# Nanobody mutants against a DUF4258 domain-containing protein from Gammaproteobacteria

Target sequence: MKKNNPQGTVVFTLSEYTARKIINDLAENHTDRIRWSKHIKERMLERGVTTGQVLALLKSKRSVFREGPYLEINGDWKFNIKGMAAGSIIELSVAIKNHNDNPTSILITVWVH

Starting nanobody, numbered sequentially like the target: QVQLQESGGGLVQAGGSLRLSCAASGNIRSINSGGWYRQAPGKEREFVASIDSNGSTDYADSVKGRFTISRDNAKNTVYLQMNSLKPEDTAVYYCAVRPILYDTRPRGPIYWGQGTQVTVSS

Backbone model:
């Protein structure tokens, strides 16, 4: 269902299916459009998570959505995905900007289960 | 059942400054994220600034370097410091807050203020 928002435009909901397709494509073909926050870099060092593990999870077609996608105040769509990467179960918090037009992702944080 | 009260708007000369406040009350344990939108007459409401739960900020290109969003978690309040104001900043400014509620779900829906008028004269 479409809902009006304060931007004065109709905002189309981002599905789990579409969100996965976007992050799969970014991780496979457009890594220059993946932004790594200072926070996720700190958590990766602290928790022993490598760039390769994060990219493997982003590429996975079997990751599980733990939260979202949901719309944030700035118009980004945020979600958490979880899955196996190189023998560890990790969970990522991700934002997607411009999901309809040359999307970019912002990797927010990661934790190990 | 979260209520937002905006304040700090008014009439100011070009080049001047204003500070907007948005105080959240009601069924809110804390602010998850906050932001500001504005709407000038005859125009669509547009994004101005946001601050997320990690303190990361985002700004519209038109206000970068002039506006600063901040928050005071003890007061459940979001602020917008507007410097170097221009006539094109004239609009009704609306605050937005996504609360953390008192139940096991940390994230509520986005609530909106009623708006506060900012008028910048040359």
């Amino acid at each position: 269902m479409k809902k009006n928002n304060p931007q004065g435009t109709v905002v189309f909901t981002l599905s789990e299916y579409t969100a996965r397709k976007i992050i799969n494509d970014l991780a496979e073909n457009h890594t220059d459009r993946i932004r790594w926050s200072k926070h996720i870099k700190e958590r990766m060092l602290e928790r022993g998570v490598t760039t390769g593990q994060v990219l493997a999870l982003l590429k996975s077609k079997r990751s599980v959505f733990r939260e979202g996608p949901y719309l944030e105040i700035n118009g980004d769509w945020k979600f958490n995905i979880k899955g196996m990467a190189a023998g560890s179960i990790i969970e990522l918090s991700v934002a997607i900007k411009n999901h309809n037009d040359n999307p970019t992702s912002i990797l927010i944080t990661v934790w190990v289960h | 059942q979260v209520q937002l009260q905006e304040s700090g708007g008014g009439l100011v000369q070009a080049g001047g400054s204003l500070r907007l406040s948005c105080a959240a009350s009601g069924n809110i344990r804390s602010i998850n994220s906050g932001g500001w939108y504005r709407q000038a007459p005859g125009k669509e409401r547009e994004f101005v600034a946001s601050i997320d739960s990690n303190g990361s900020t985002d700004y519209a290109d038109s206000v970068k370097g002039r506006f600063t969003i901040s928050r005071d978690n003890a007061k459940n309040t979001v602020y917008l410091q507007m410097n170097s104001l221009k006539p094109e900043d004239t609009a009704v400014y609306y605050c937005a807050v996504r609360p953390i509620l008192y139940d096991t779900r940390p994230r509520g829906p986005i609530y909106w203020g009623q708006g506060t008028q900012v008028t910048v004269s040359s």

All structures and outcomes here were computed from predictions of the complex, and none was measured.

## The target's Tyr70–Asn74 stretch and its surroundings

The first mutant was Ser33→Phe + Asp58→Ser + Arg98→Gln. In the starting nanobody, Ser33 (CDR1) hydrogen-bonded to target Glu72, and Asp58 (CDR2) to target Asn74, with a salt bridge to Lys97. Arg98 (CDR3) paired with target Glu72 and hydrogen-bonded to the Leu71 backbone. The model rated this mutant far less likely to bind and could not place it reliably. Removing both partners of target Glu72 while adding a bulky ring may have been too much.

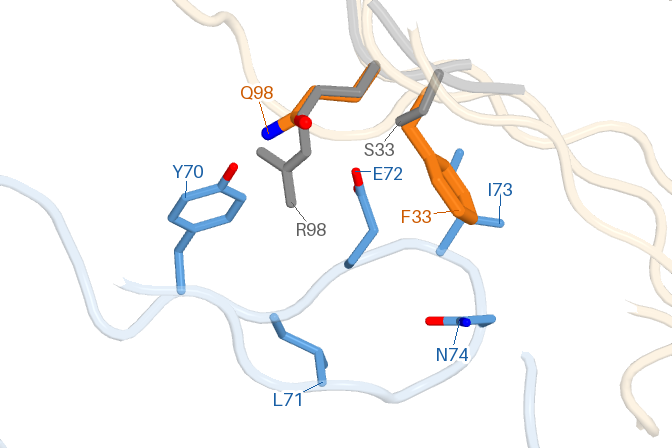
Arg98→Gln and Ser33→Phe overlaid on the earlier pose by target Tyr70–Asn74, with old side chains gray, new ones orange and target residues blue. The close-ups each come from a single predicted structure, whose polar contacts are dashed; a bond that most other predictions lack is treated as absent in the text.

Ser56→Arg + Pro106→Thr changed CDR2 and CDR3 residues that had no consistent contact with the target. Predicted binding became more likely, and this mutant became the template for further replacements. Arg56 lay against target Ile106, while Thr106 of the binder stayed out of contact. Arginine's long aliphatic stem plausibly reached a surface that serine could not, although the two replacements were not separated.

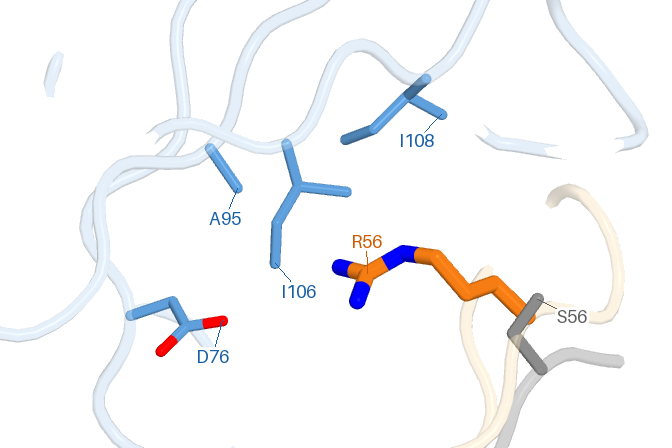
Ser56→Arg near target Asp76, Ala95, Ile106 and Ile108.

Gly34→Phe + Gly35→Pro replaced two CDR1 glycines that only grazed target Ile73. By the model, binding was much less likely, and no dependable pose emerged. The glycines may have left room for that isoleucine, and proline could also have distorted the binder's strand.

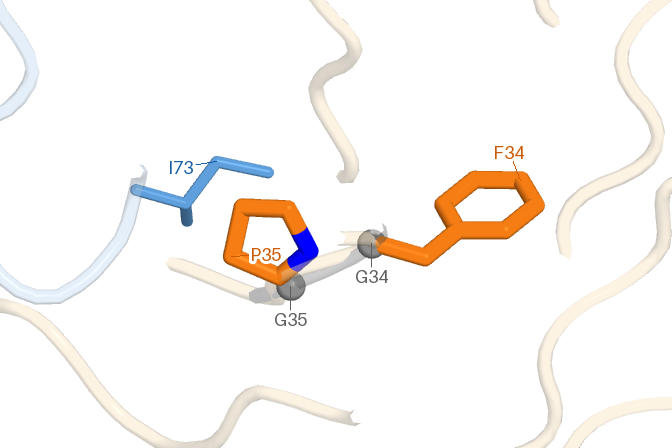
Gly34→Phe and Gly35→Pro overlaid on the earlier pose beside target Ile73.

Next came Asp58→Gly + Arg98→Tyr. Asp58 had contacted target Asn74 and Lys97 while sitting near the like-charged Asp76, and Arg98 had met target Tyr70 and the Leu71 backbone. The modelled chance of binding hardly moved, so the template stayed. Tyr98 kept the backbone hydrogen bond and spread across target Tyr70, Glu72 and Ile73. Gly58 made no lasting contact, Asp52 lost its salt bridge to target Lys78, and Ile110 left target Ile73. The ring's wider packing perhaps offset those losses.

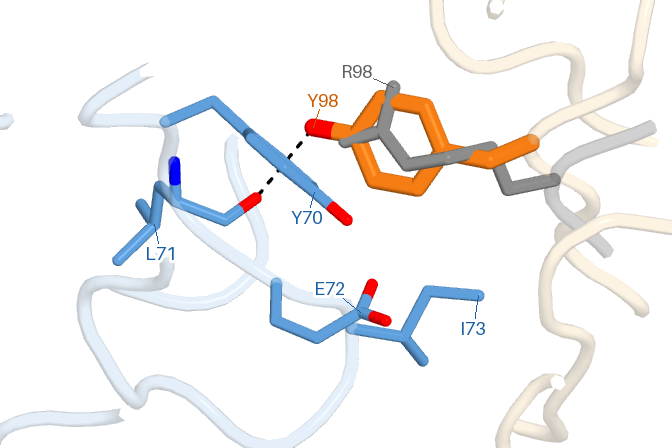
Arg98→Tyr against target Tyr70, Leu71, Glu72 and Ile73.

Gly34→Ala + Gly35→Tyr + Ser50→Leu enlarged both glycines and a CDR2 serine that rested on target Ile73. This mutant was far less likely to bind in the prediction, which found no convincing arrangement for it. Three larger side chains probably crowded the space that received the isoleucine.

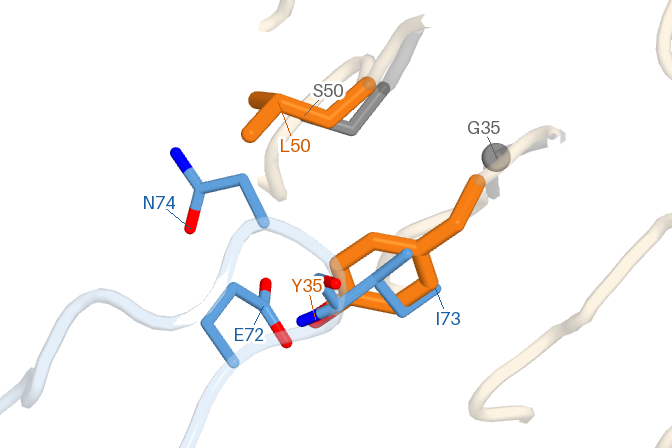
Ser50→Leu and Gly35→Tyr overlaid on the earlier pose near target Glu72, Ile73 and Asn74.

## CDR2 and CDR3 along target His39, Ile108 and Glu72

In Ser53→Trp + Asn54→Ile, both in CDR2, the serine had brushed target Lys78 and the asparagine had leaned on target Ile108. The model judged the pair more likely to bind, and it was adopted as the template. Trp53 packed against target Thr109, and Ile54 against target His39 and Ile108. Larger nonpolar side chains presumably covered this patch better than small polar ones.

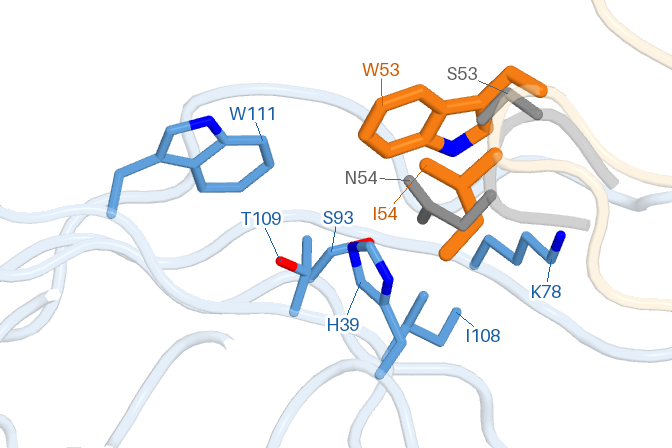
Ser53→Trp and Asn54→Ile among target His39, Lys78, Ser93, Ile108, Thr109 and Trp111.

Asp58→Gln + Arg98→Lys altered the aspartate hydrogen-bonded to target Asn74 and the arginine engaging target Tyr70, Leu71 and Glu72. The computed likelihood of binding fell sharply. Yet both new side chains kept those interactions. Ser50 shifted from target Ile73 to Asn74, while Trp53 gained contact with target Lys78 and Arg107 a hydrogen bond to target Tyr70. These contacts did not explain so large a drop.

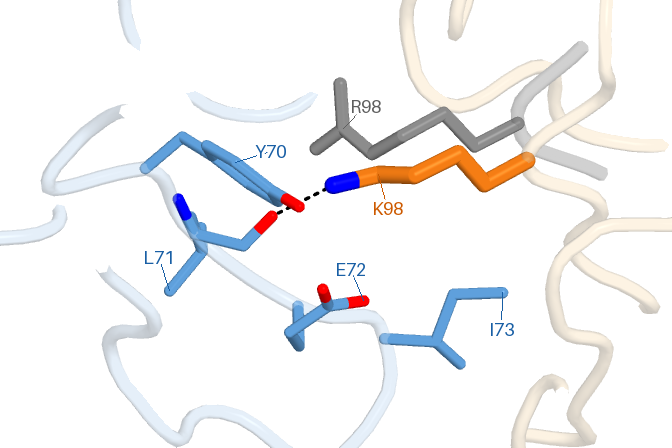
Arg98→Lys beside target Tyr70, Leu71, Glu72 and Ile73.

Asp52→Arg + Arg107→Ile replaced a CDR2 residue in slight contact with target Glu72, and a CDR3 residue that formed a salt bridge with target Glu67 and lay on Tyr70. Binding was much less likely, by the model. Arg52 found a salt bridge to target Asp76, and Ile107 still touched target Glu67 and Tyr70, but without the charge pairing. Arg98 also lost its bridge to target Glu72, and Trp53 left target Thr109. One new ion pair apparently could not repay these losses.

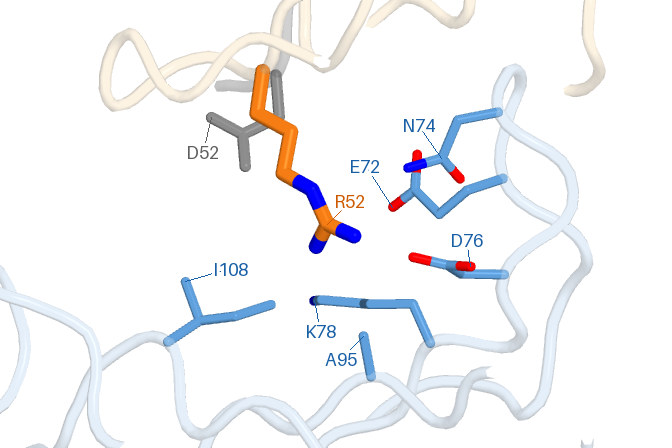
Asp52→Arg near target Glu72, Asn74, Asp76, Lys78, Ala95 and Ile108.

Ile54→Ser + Arg98→Ser shortened the residue covering target His39 and Ile108 and the one spanning target Tyr70, Leu71 and Glu72. The prediction made this mutant less likely to bind than the template. Ser54 had no stable contact, Ser98 only skimmed target Ile73, and Ser50 lost its packing there. Serine seemed too short for either site.

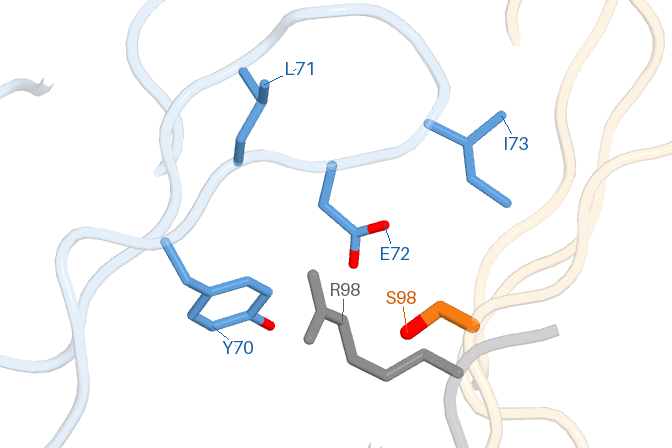
Arg98→Ser by target Tyr70, Leu71, Glu72 and Ile73.

## CDR2 around target Asn74

Before Arg56→Ile + Asp58→Leu, the arginine lay on target Ile108 and the aspartate hydrogen-bonded to target Asn74. The modelled likelihood of binding went down. Ile56 touched target His39 instead, Leu58 met target Asn74 without a hydrogen bond, and Ser50 came off target Ile73. Nonpolar contact may have been a poor substitute beside the target's amide, though the change at position 56 could equally have contributed.

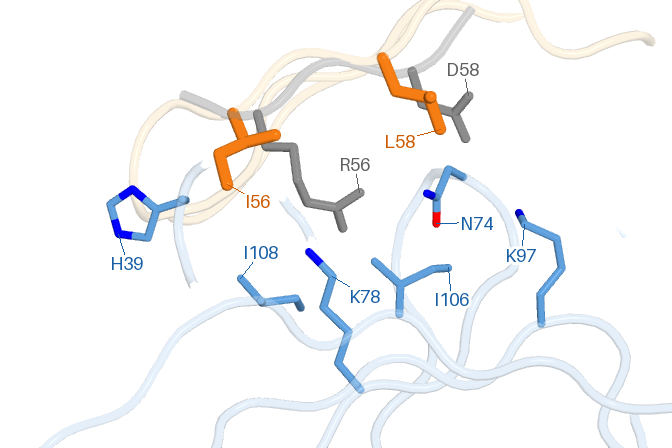
Arg56→Ile and Asp58→Leu with target His39, Asn74, Lys78, Lys97, Ile106 and Ile108.

Trp53→Met + Asp58→Asn exchanged the ring on target Thr109 and, again, the partner of target Asn74. This combination was less likely to bind, according to the model. Met53 held no contact, Asn58 scarcely reached target Asn74, and Ile54 slipped off target Ile108. The tryptophan may have helped seat the whole CDR2 tip.

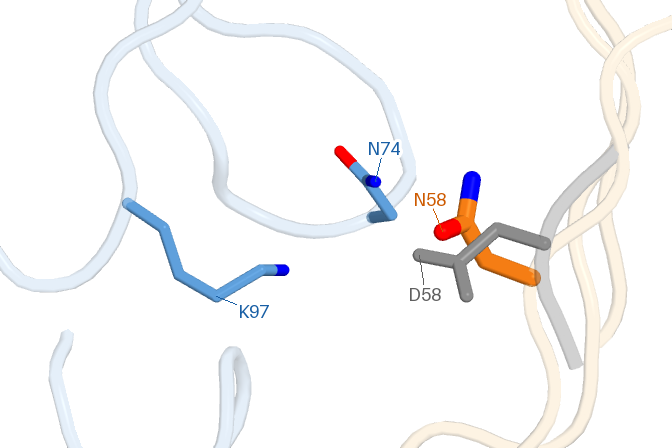
Asp58→Asn near target Asn74 and Lys97.

## CDR1 and the residues around target Ile73

Asn32→Asp + Ser33→Thr + Ser50→Thr involved a CDR1 asparagine just touching target Tyr70, the serine hydrogen-bonded to target Glu72, and the serine on target Ile73. The model found this mutant more likely to bind, making it the new template. Thr33 kept the hydrogen bond and added packing on target Glu72 and Ile73, while Thr50 covered target Ile73 and Asn74. Arg56 gained contact with target Ile106 and Arg107 a hydrogen bond to target Tyr70, though Asp58 lost its packing on target Asn74. The added methyl groups probably filled small gaps. Asp32 sat near the like-charged target Glu72, so it may merely have been tolerated.

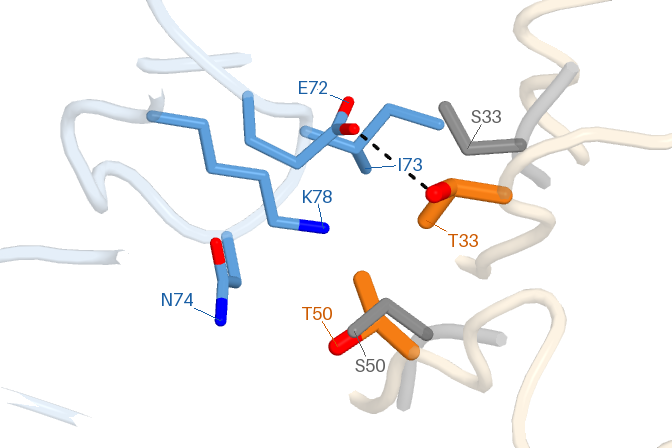
Ser33→Thr and Ser50→Thr with target Glu72, Ile73, Asn74 and Lys78.

Gly35→Ser + Arg56→Lys + Arg98→Lys changed the glycine next to target Ile73, the arginine on target Ile106, and the arginine along target Tyr70–Glu72. Predicted binding became far less likely, with no trustworthy pose. Conservative as it looked, the mutant altered positions 35 and 98 in ways resembling earlier steep declines, and either might have been responsible.

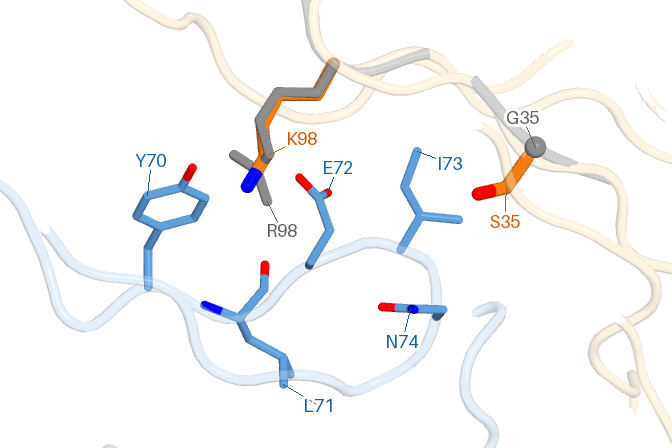
Gly35→Ser and Arg98→Lys overlaid on the earlier pose along target Tyr70–Asn74.

In Ile54→Phe + Asp58→Leu + Ala96→Ile, the old residues touched target His39 and Ile108, target Asn74 and Lys97, and, from CDR3, target Ile73, respectively. The model could not settle on a pose and rated binding much less likely. Added bulk at two occupied sites may have compounded the loss of the aspartate's polar bonds.

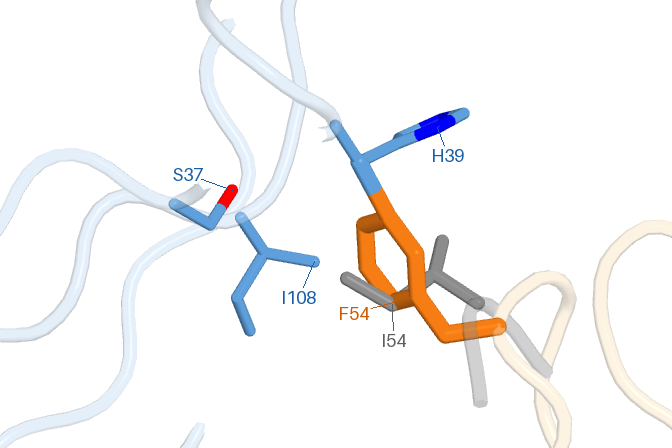
Ile54→Phe near target Ser37, His39 and Ile108.

## Outlying parts of CDR1 and CDR3

Ser30→Arg + Asp103→Glu changed a CDR1 and a CDR3 residue, neither in regular contact with the target. The mutant was about as likely to bind as the template, by the model, and was not kept. Neither new side chain engaged the target, which presumably explained the indifference.

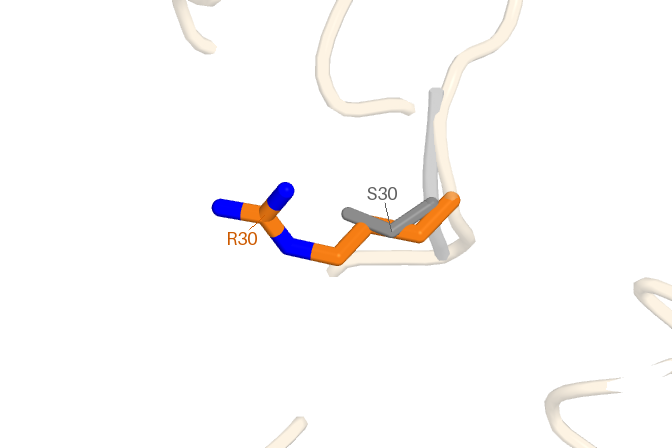
Ser30→Arg, with no target residue close enough to draw.

Arg29→Phe + Asp103→Glu combined the same CDR3 replacement with one at another CDR1 position lacking target contact. The predicted chance of binding was essentially unchanged, and the template stood. Phe29 and Glu103 both appeared too remote to matter.

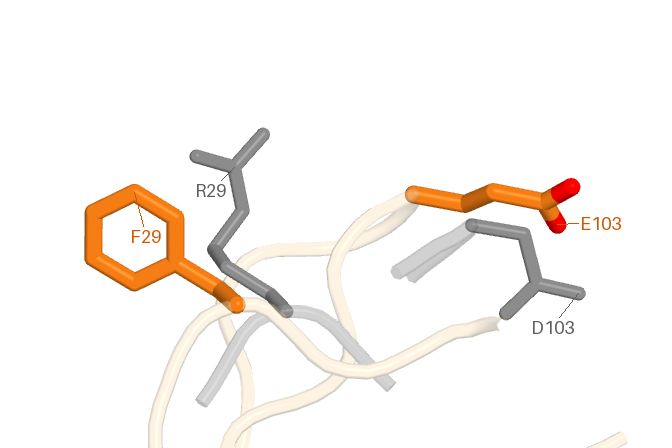
Arg29→Phe and Asp103→Glu, with no target residue within drawing range.

## The whole interface

The best design carried Asn32→Asp + Ser33→Thr + Ser50→Thr + Ser53→Trp + Asn54→Ile + Ser56→Arg + Pro106→Thr. It was modelled with a confident interface and as far more likely to bind than the starting nanobody.

Its sequence: QVQLQESGGGLVQAGGSLRLSCAASGNIRSIDTGGWYRQAPGKEREFVATIDWIGRTDYADSVKGRFTISRDNAKNTVYLQMNSLKPEDTAVYYCAVRPILYDTRTRGPIYWGQGTQVTVSS

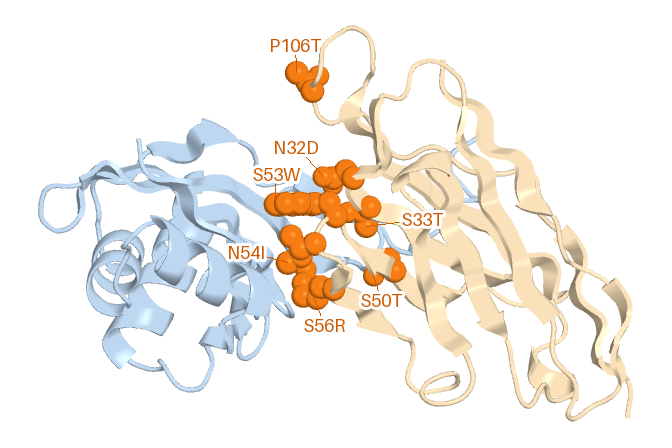
The final complex, with the target pale blue, the binder pale orange and side chains that differ from the start as orange spheres.

The predictions favored a close fit around target Ile73, with threonines at binder positions 33 and 50, glycines at 34 and 35, and alanine at 96, alongside Ile110. The framework also contributed: Tyr37 hydrogen-bonded to the target's Ile73 backbone, Phe47 met target Asn74, and Tyr37, Arg45 and Trp112 packed on target Pro6. On the patch formed by target His39, Ile106, Ile108 and Thr109, the model preferred large nonpolar residues, Trp53 and Ile54, with the long Arg56 beside them.

The favored polar contacts were Arg107 with target Glu67 and Tyr70, Arg98 with target Leu71 and Glu72, and Asp58 with target Asn74 and Lys97. The latter two were not indispensable, since Tyr98 together with Gly58 held level in an earlier template. Because replacements always came in groups, these preferences remained inferences. The predictions argued against crowding target Ile73, shrinking binder positions 53 and 54, or putting lysine, glutamine or serine at 98, and showed no benefit from the changes tried at 29, 30 and 103.